The site on this target, a gamma-glutamylcyclotransferase AIG2-like domain-containing protein from a Euryarchaeota archaeon, posed a mixed chemical problem. Hydrophobic side chains lay among acidic ones, on strands flanked by loops and helices, so a binder had to cover the greasy patches while accommodating the charges beside them. The starting design was an 85-residue minibinder with two helices.

Target sequence: MDMTSSMPYFGYGSNLDEEDWIHFCAKRGFDSSGMVEIGVAFLVGYEMKFHYFSKGRNGGAADVVRSDSNSEVPGVLFNLNEEAWRAMDTKEGHPNYYQRKQVTVRTSEGDIDAITYTVVAEKIREDYQQPTSEYETLIRNGLLRRDLPTTALDQALL

Starting binder: QTLAEFEAEFERRQRAFERVNAALNAFMARRRRRRRRGSGGGGRRERRLRRQERAYQREFLRKLRKPQQAFRALERAEERARRRR

Folding the sequences together gives this model.
């Protein structure tokens, strides 16, 4: 018995911006309607990092890493159909750039098991990789539009 | 409690979730069509639709948790049975 096909996607990066997703899908020939927002969530025990340079963004792209602090990363749960999962794998450069990772996230209704993407070890750099202002704005506006805190993003940018 | 009982509970919760999943998807498809047909609606109508959306989303999350919990319980039961063989 396999639950993987029924797990939602947890997004914390550019996919918080609906127009960015729609643009990617249109450019690559995917139906963008297969990604349905479910609600906000928090990835507890993680922190956001910019330690991966994305050629496509021409700058740092977001990652989440385990933290020993009381840190948490705000984000959004999405229900994806089969085509949307293929589109998301493509957008994330899976498996060469980002890998799928099963996580548990906190929601107002309790904990939910979900799939997120984290940068593969081979692409992590030691130094901070500054995101472009455009990329940072996608994340910041995605958080603000949903009344989510920007603390994790602000900390990752220091 | 038998493996068959754990499986039946999981299946019951999965069916309940599938109904709510279908309801949310239908609601969101209807909202998407309305946005394409016209510029934004009136303030009262848009606020009502957003409240409905949030209600569907809450129920989706509530119902999603149930089969996930049941699946974890089934996995634990299967592991116990494996160790005894």
């Amino acid at each position: 018995m396999d639950m993987t096909s029924s797990m939602p996607y947890f997004g914390y990066g550019s996919n918080l911006d609906e127009e960015d997703w729609i643009h990617f899908c249109a450019k690559r020939g995917f139906d963008s309607s297969g990604m349905v927002e479910i609600g906000v969530a928090f990835l507890v025990g993680y922190e956001m990092k910019f330690h991966y340079f994305s050629k496509g963004r021409n700058g740092g792209a977001a990652d989440v890493v385990r933290s020993d602090s009381n840190s948490e990363v705000p984000g959004v749960l999405f229900n994806l159909n089969e085509e949307a999962w293929r589109a998301m794998d493509t957008k994330e450069g899976h498996p060469n750039y980002y890998q799928r990772k099963q996580v548990t996230v906190r929601t107002s209704e309790g904990d939910i098991d979900a799939i997120t993407y984290t940068v593969v070890a081979e692409k992590i750099r030691e130094d901070y990789q500054q995101p472009t202002s455009e990329y940072e704005t996608l994340i910041r506006n995605g958080l603000l539009r949903r009344d989510l805190p920007t603390t994790a993003l602000d900390q990752a940018l220091l | 409690q038998t493996l068959a009982e754990f499986e039946a509970e999981f299946e019951r919760r999965q069916r309940a979730f599938e109904r709510v999943n279908a309801a949310l998807n239908a609601f969101m498809a209807r909202r998407r069509r309305r946005r394409r047909r016209g510029s934004g609606g009136g303030g009262r109508r848009e606020r009502r639709l957003r409240r409905q959306e949030r209600a569907y989303q809450r129920e989706f999350l509530r119902k999603l948790r149930k089969p996930q919990q049941a699946f974890r319980a089934l996995e634990r039961a299967e592991e116990r049975a494996r160790r005894r063989r």

All structures and outcomes here were computed, with each effect judged by comparing predicted interfaces, and none was measured. Each variant was built on the working design, the best up to that point, and compared with it. Edited positions always belong to the binder.

The first variant combined E7V and Q68Y. E7 had rested against target M1, while Q68 had touched target M3 and D113 and hydrogen-bonded to the D113 backbone. The pair was expected to hurt greatly and was dropped. The variant could not be placed reliably, so its contacts were unknown. A bulky tyrosine may have been unable to replace the glutamine's backbone bond, though E7V could have contributed.

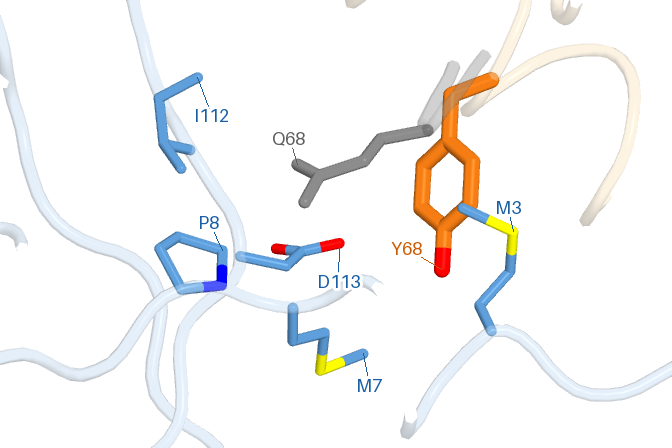
Q68Y, overlaid on the earlier design's pose near target M3, M7, P8, I112 and D113, with the old side chain gray, the new one orange and target residues blue. Here and below, any dashes link polar atoms that lie close in one sampled model; the text goes by what most predictions agree on, which may be fewer bonds.

F10L and R72D changed a ring lying on target M1 and M3 and an arginine salt-bridged to target D113. Together they were expected to hurt severely, and neither was kept. Again no trustworthy pose emerged. Repulsion was a plausible cause, since an acid now stood where a positive charge had faced an acid.

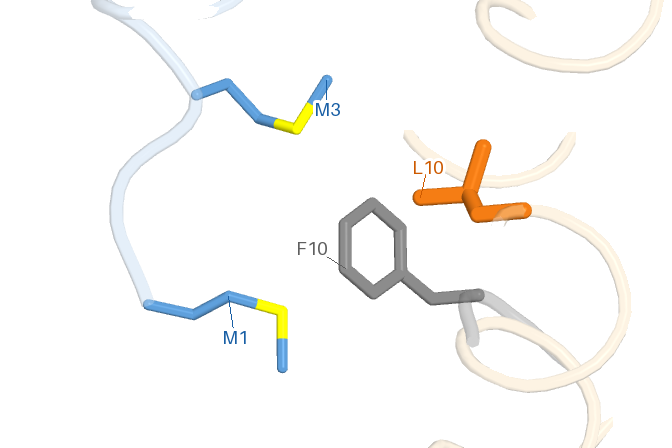
F10L, overlaid on the earlier design's pose beside target M1 and M3.

Next came F60Y and P67Y, both in the second helix. F60 had covered target I38 and N79, and P67 had only grazed target M3. These edits were expected to help, and both entered the working design. Y60 kept the ring's packing and added a hydrogen bond to target N79, although binder N21 lost its own bond to that residue. Y67 reached target S6. Removing a proline, which lacks the backbone NH that a helix uses, may also have steadied the helix.

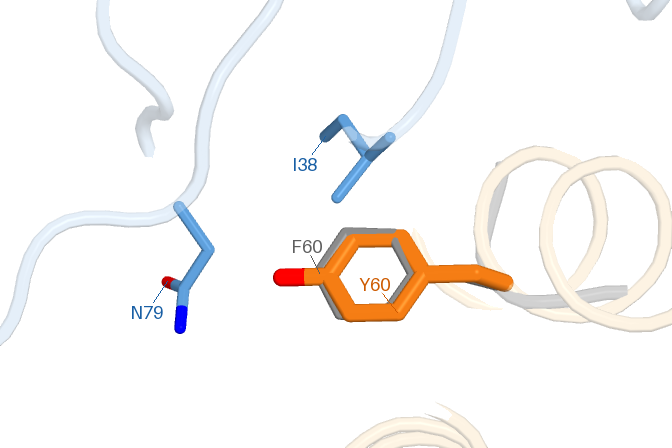
F60Y beside target I38 and N79.

N21V was paired with Q57K. N21 by then only brushed target N79, whereas Q57 touched target I38 and hydrogen-bonded to the backbone of target E37. This variant was also expected to help, and it became the working design. V21 remained peripheral, but K57 kept the backbone bond and lay along both E37 and I38. Binder Y67 gained a hydrogen bond to target S6, while binder R35 lost its salt bridge to target E18. Lysine's long chain and positive charge probably suited a hydrophobic residue beside an acid.

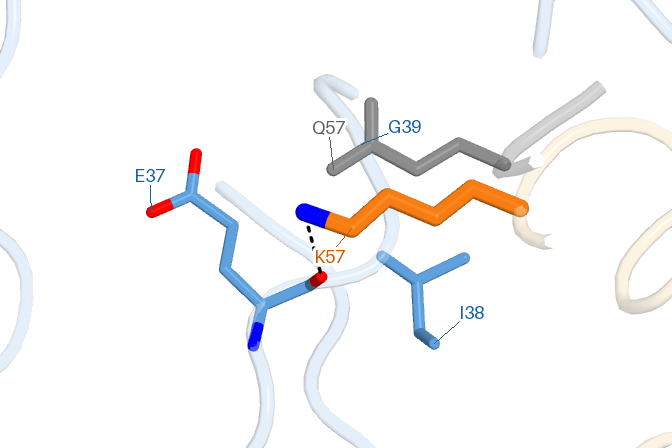
Q57K near target E37, I38 and G39.

F10E and E78L replaced the ring on target M1 and M3 and a glutamate that scarcely reached M1. They were expected to make little difference and were left out. E10 still touched M1 but not M3, and L78 stayed marginal. The ring at position 10 thus seemed dispensable, which pointed toward R72D as the larger problem in the second variant.

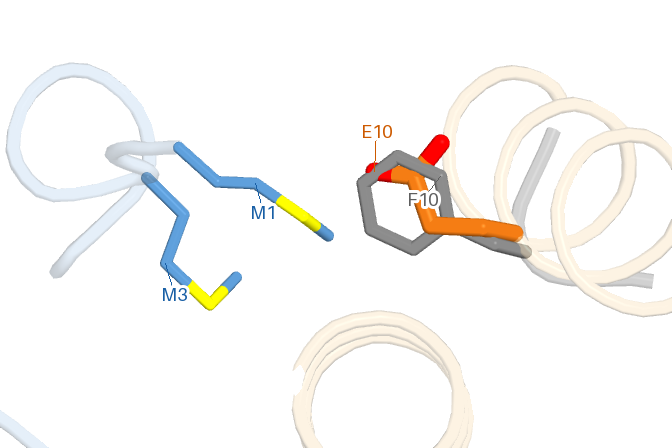
F10E beside target M1 and M3.

Y60R and F71Y altered the tyrosine on target I38 and N79 and the phenylalanine on target M1 and M3. The combination was expected to hurt badly and was set aside. R60 retained the same partners, including the hydrogen bond, while Y71 touched only M3. Elsewhere, binder L24 came away from target V36 and binder L61 from target T107. A flexible, charged arginine may have seated the helix less well than a ring, but the two edits could not be separated.

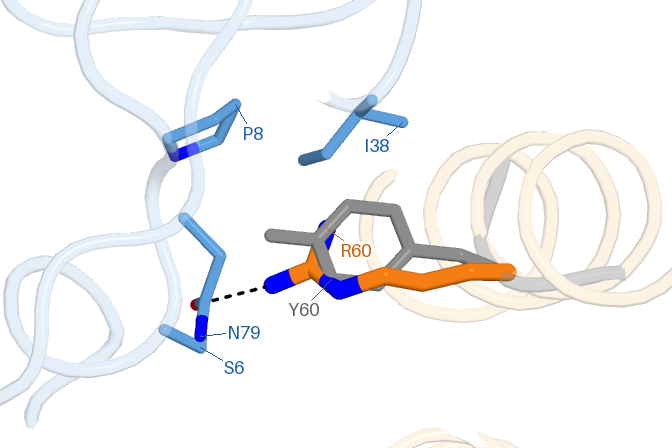
Y60R among target S6, P8, I38 and N79.

E46D and L49Y fell at positions with no consistent target contact. No appreciable change was expected, and the working design stood. Neither new side chain engaged the target, which probably explained the indifference.

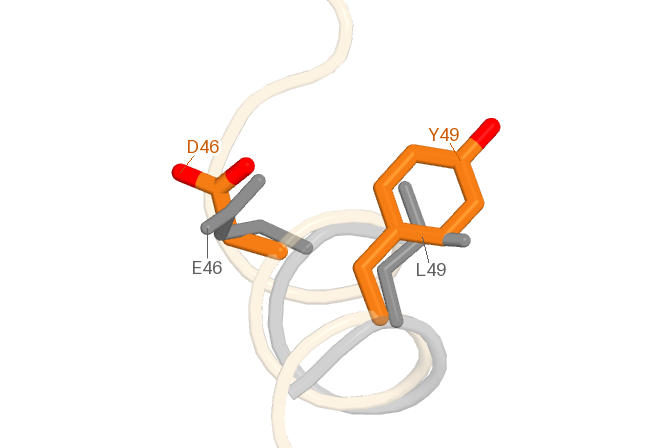
E46D and L49Y, with no target residue close enough to be drawn.

K57Y and R72Y exchanged the lysine on target E37 and I38 and the arginine paired with target D113. They were expected to hurt and were not adopted. Y57 touched I38 but lost E37. Y72 lay against D113 and hydrogen-bonded to it and to target Q102. Those new bonds apparently did not repay the removal of positive charge from an acidic surface.

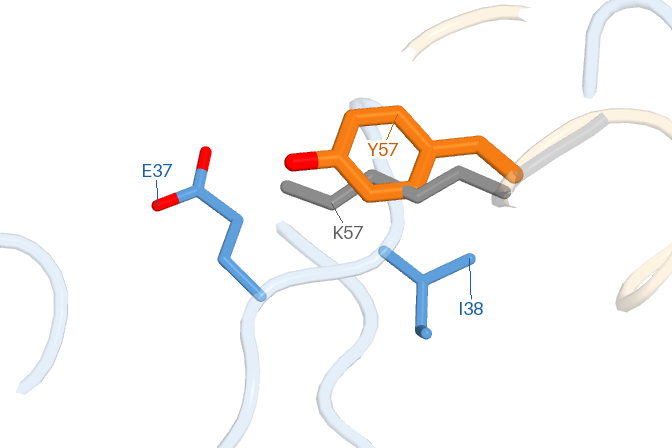
K57Y beside target E37 and I38.

In another variant, F17Y accompanied K57S. F17 had made only glancing contact with target S6, while K57 held target E37 and I38. This pair too was expected to hurt, so it was discarded. Y17 remained at the fringe. S57 hydrogen-bonded to the I38 backbone but gave up the lysine's packing and its bond to E37, suggesting that serine lacked the reach or the charge for this spot.

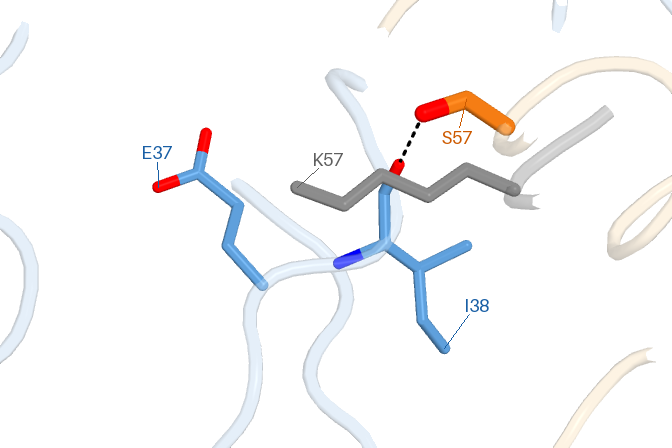
K57S beside target E37 and I38.

V21N and N25M changed residues that just skimmed target N79 and, for N25, target V36. The pair was expected neither to help nor to hurt and was not retained. N21 stayed marginal. M25 settled onto V36 and N79, but binder L24 left V36 and binder L61 left target T107, perhaps cancelling any gain. That asparagine could return to position 21 hinted that Q57K had driven the earlier improvement.

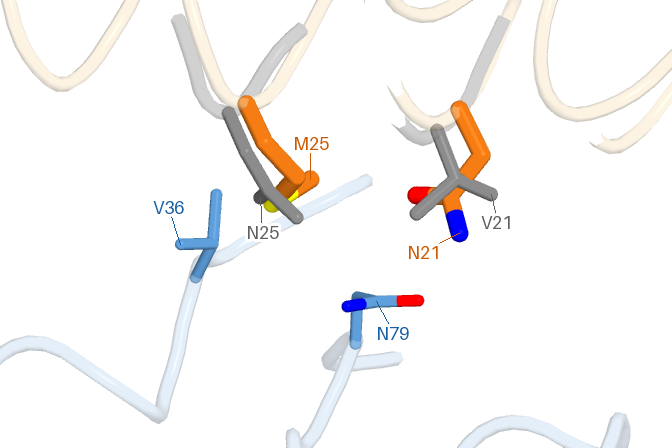
N25M and V21N near target V36 and N79.

V21T and Y67Q replaced the valine near target N79 and the tyrosine that touched target M3 and bonded to target S6. The expected effect was negligible, and the working design was unchanged. T21 and Q67 both made only faint contact, while binder Q14 picked up a hydrogen bond to S6, possibly compensating for the tyrosine.

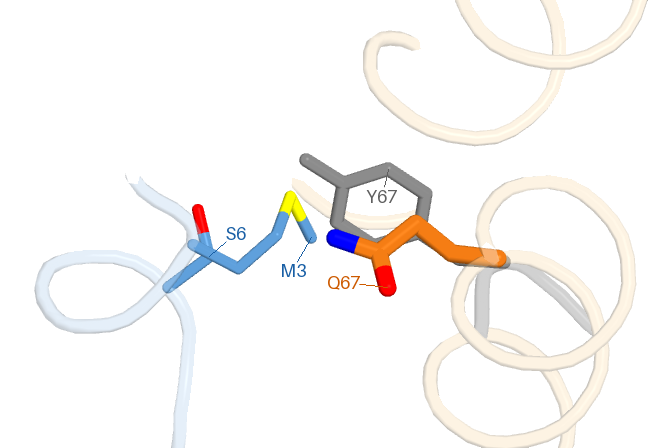
Y67Q beside target M3 and S6.

F10H and F71M substituted the two rings that lay on target M1 and M3. Predicted binding was about the same, and the edits were passed over. H10 lost steady contact, M71 moved onto target S6, and binder Q68 bonded to the S6 backbone. The target's N-terminal segment seemed able to accept several arrangements.

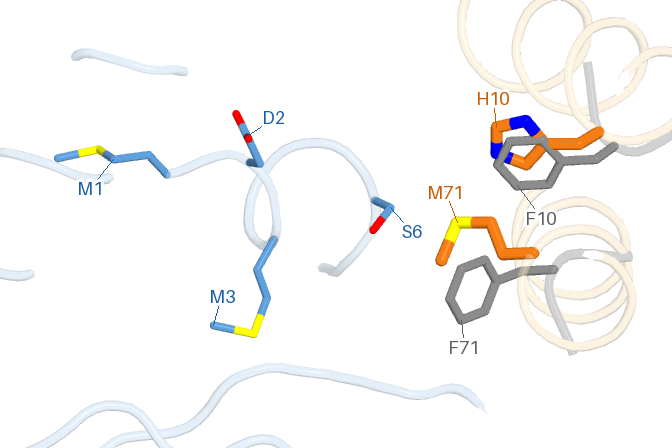
F71M and F10H near target M1, D2, M3 and S6.

S39A and G41A lay in the binder's connecting loop, where neither residue had a stable target partner. They were expected to be neutral and were not carried forward. The alanines also stayed clear of the target, so any stiffening of the loop apparently mattered little.

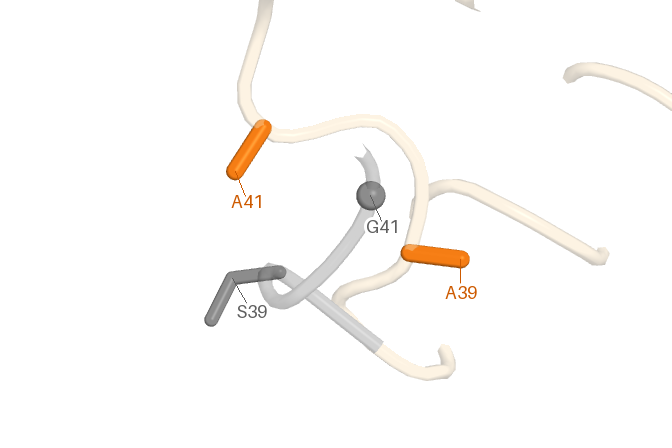
S39A and G41A, with no target residue near enough to be drawn.

Y60F and Y67M removed the hydroxyls bonded to target N79 and S6, respectively. Little change was expected, and the working design kept its tyrosines. F60 still covered target I38 and N79, and M67 touched target M3. Neither hydrogen bond appeared essential, so the third variant's gain may have owed more to replacing proline.

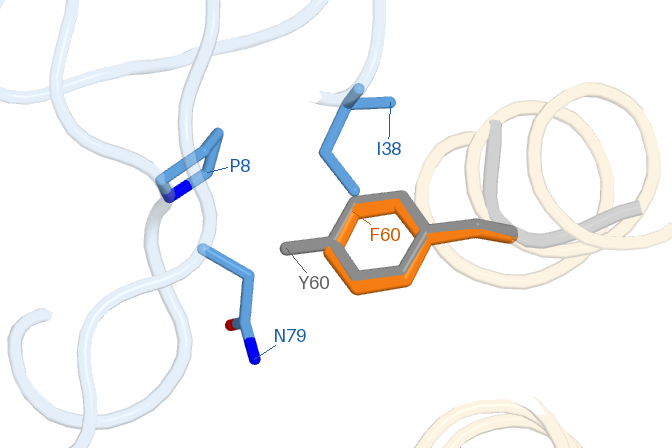
Y60F among target P8, I38 and N79.

R58N and Y60N changed an arginine resting on target E109 and the ring over target I38 and N79. They were expected to hurt substantially and were rejected. N58 hardly reached E109, and N60 bonded to N79 without covering I38. Binder K57 also lost its bond to the target E37 backbone. As with Y60R, an N79 bond without a ring seemed insufficient, though losing the charge at 58 may have added to the cost.

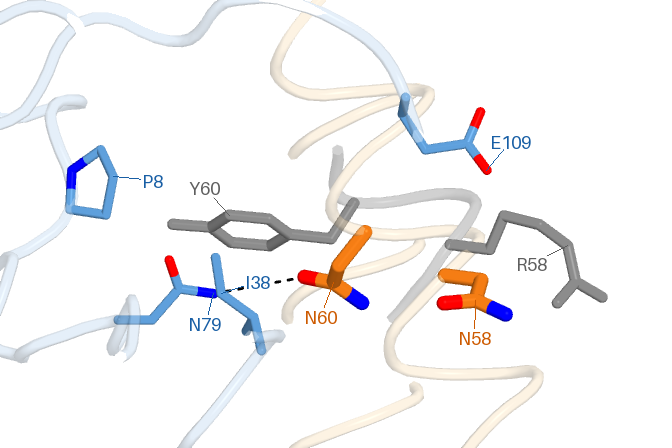
Y60N and R58N near target P8, I38, N79 and E109.

The best design overall carried N21V, Q57K, F60Y and P67Y. It had a confidently modelled interface and was expected to bind far better than the start.

Final binder: QTLAEFEAEFERRQRAFERVVAALNAFMARRRRRRRRGSGGGGRRERRLRRQERAYKREYLRKLRKYQQAFRALERAEERARRRR

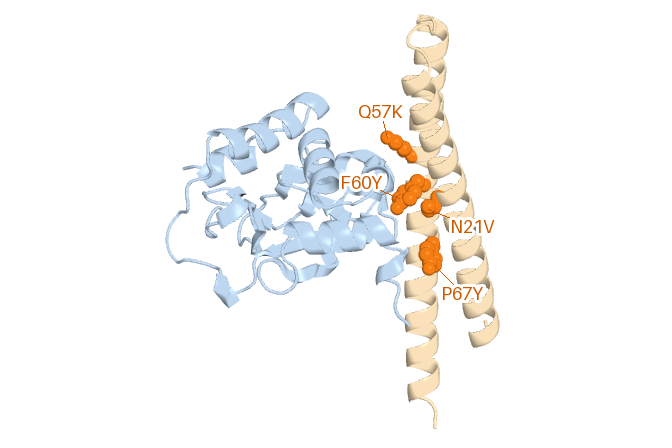
The whole final complex, with the target pale blue, the binder pale orange and side chains that differ from the start shown as orange spheres.

Because edits came in pairs, the lessons for single positions remained inferences. The predictions favored an aromatic ring at binder position 60 over target I38 and N79, with the hydroxyl optional, and lysine at 57 along target E37 and I38. They favored arginine at 72 facing target D113, glutamine at 68 bonding to that residue's backbone, and a helix-compatible residue at 67 in place of proline.

Binder L61 and L64 supplied hydrophobic packing around target I38, I112 and P8, while binder R62 and R65 engaged target E109 and its loop, although none of these was varied. Binder positions 10 and 21, the loop and the start of the second helix tolerated the changes tried. The predictions argued against trading the ring at 60 for a polar side chain, stripping positive charge from 57, 58 or 72, placing an acid opposite target D113, or putting a bulky ring at 68.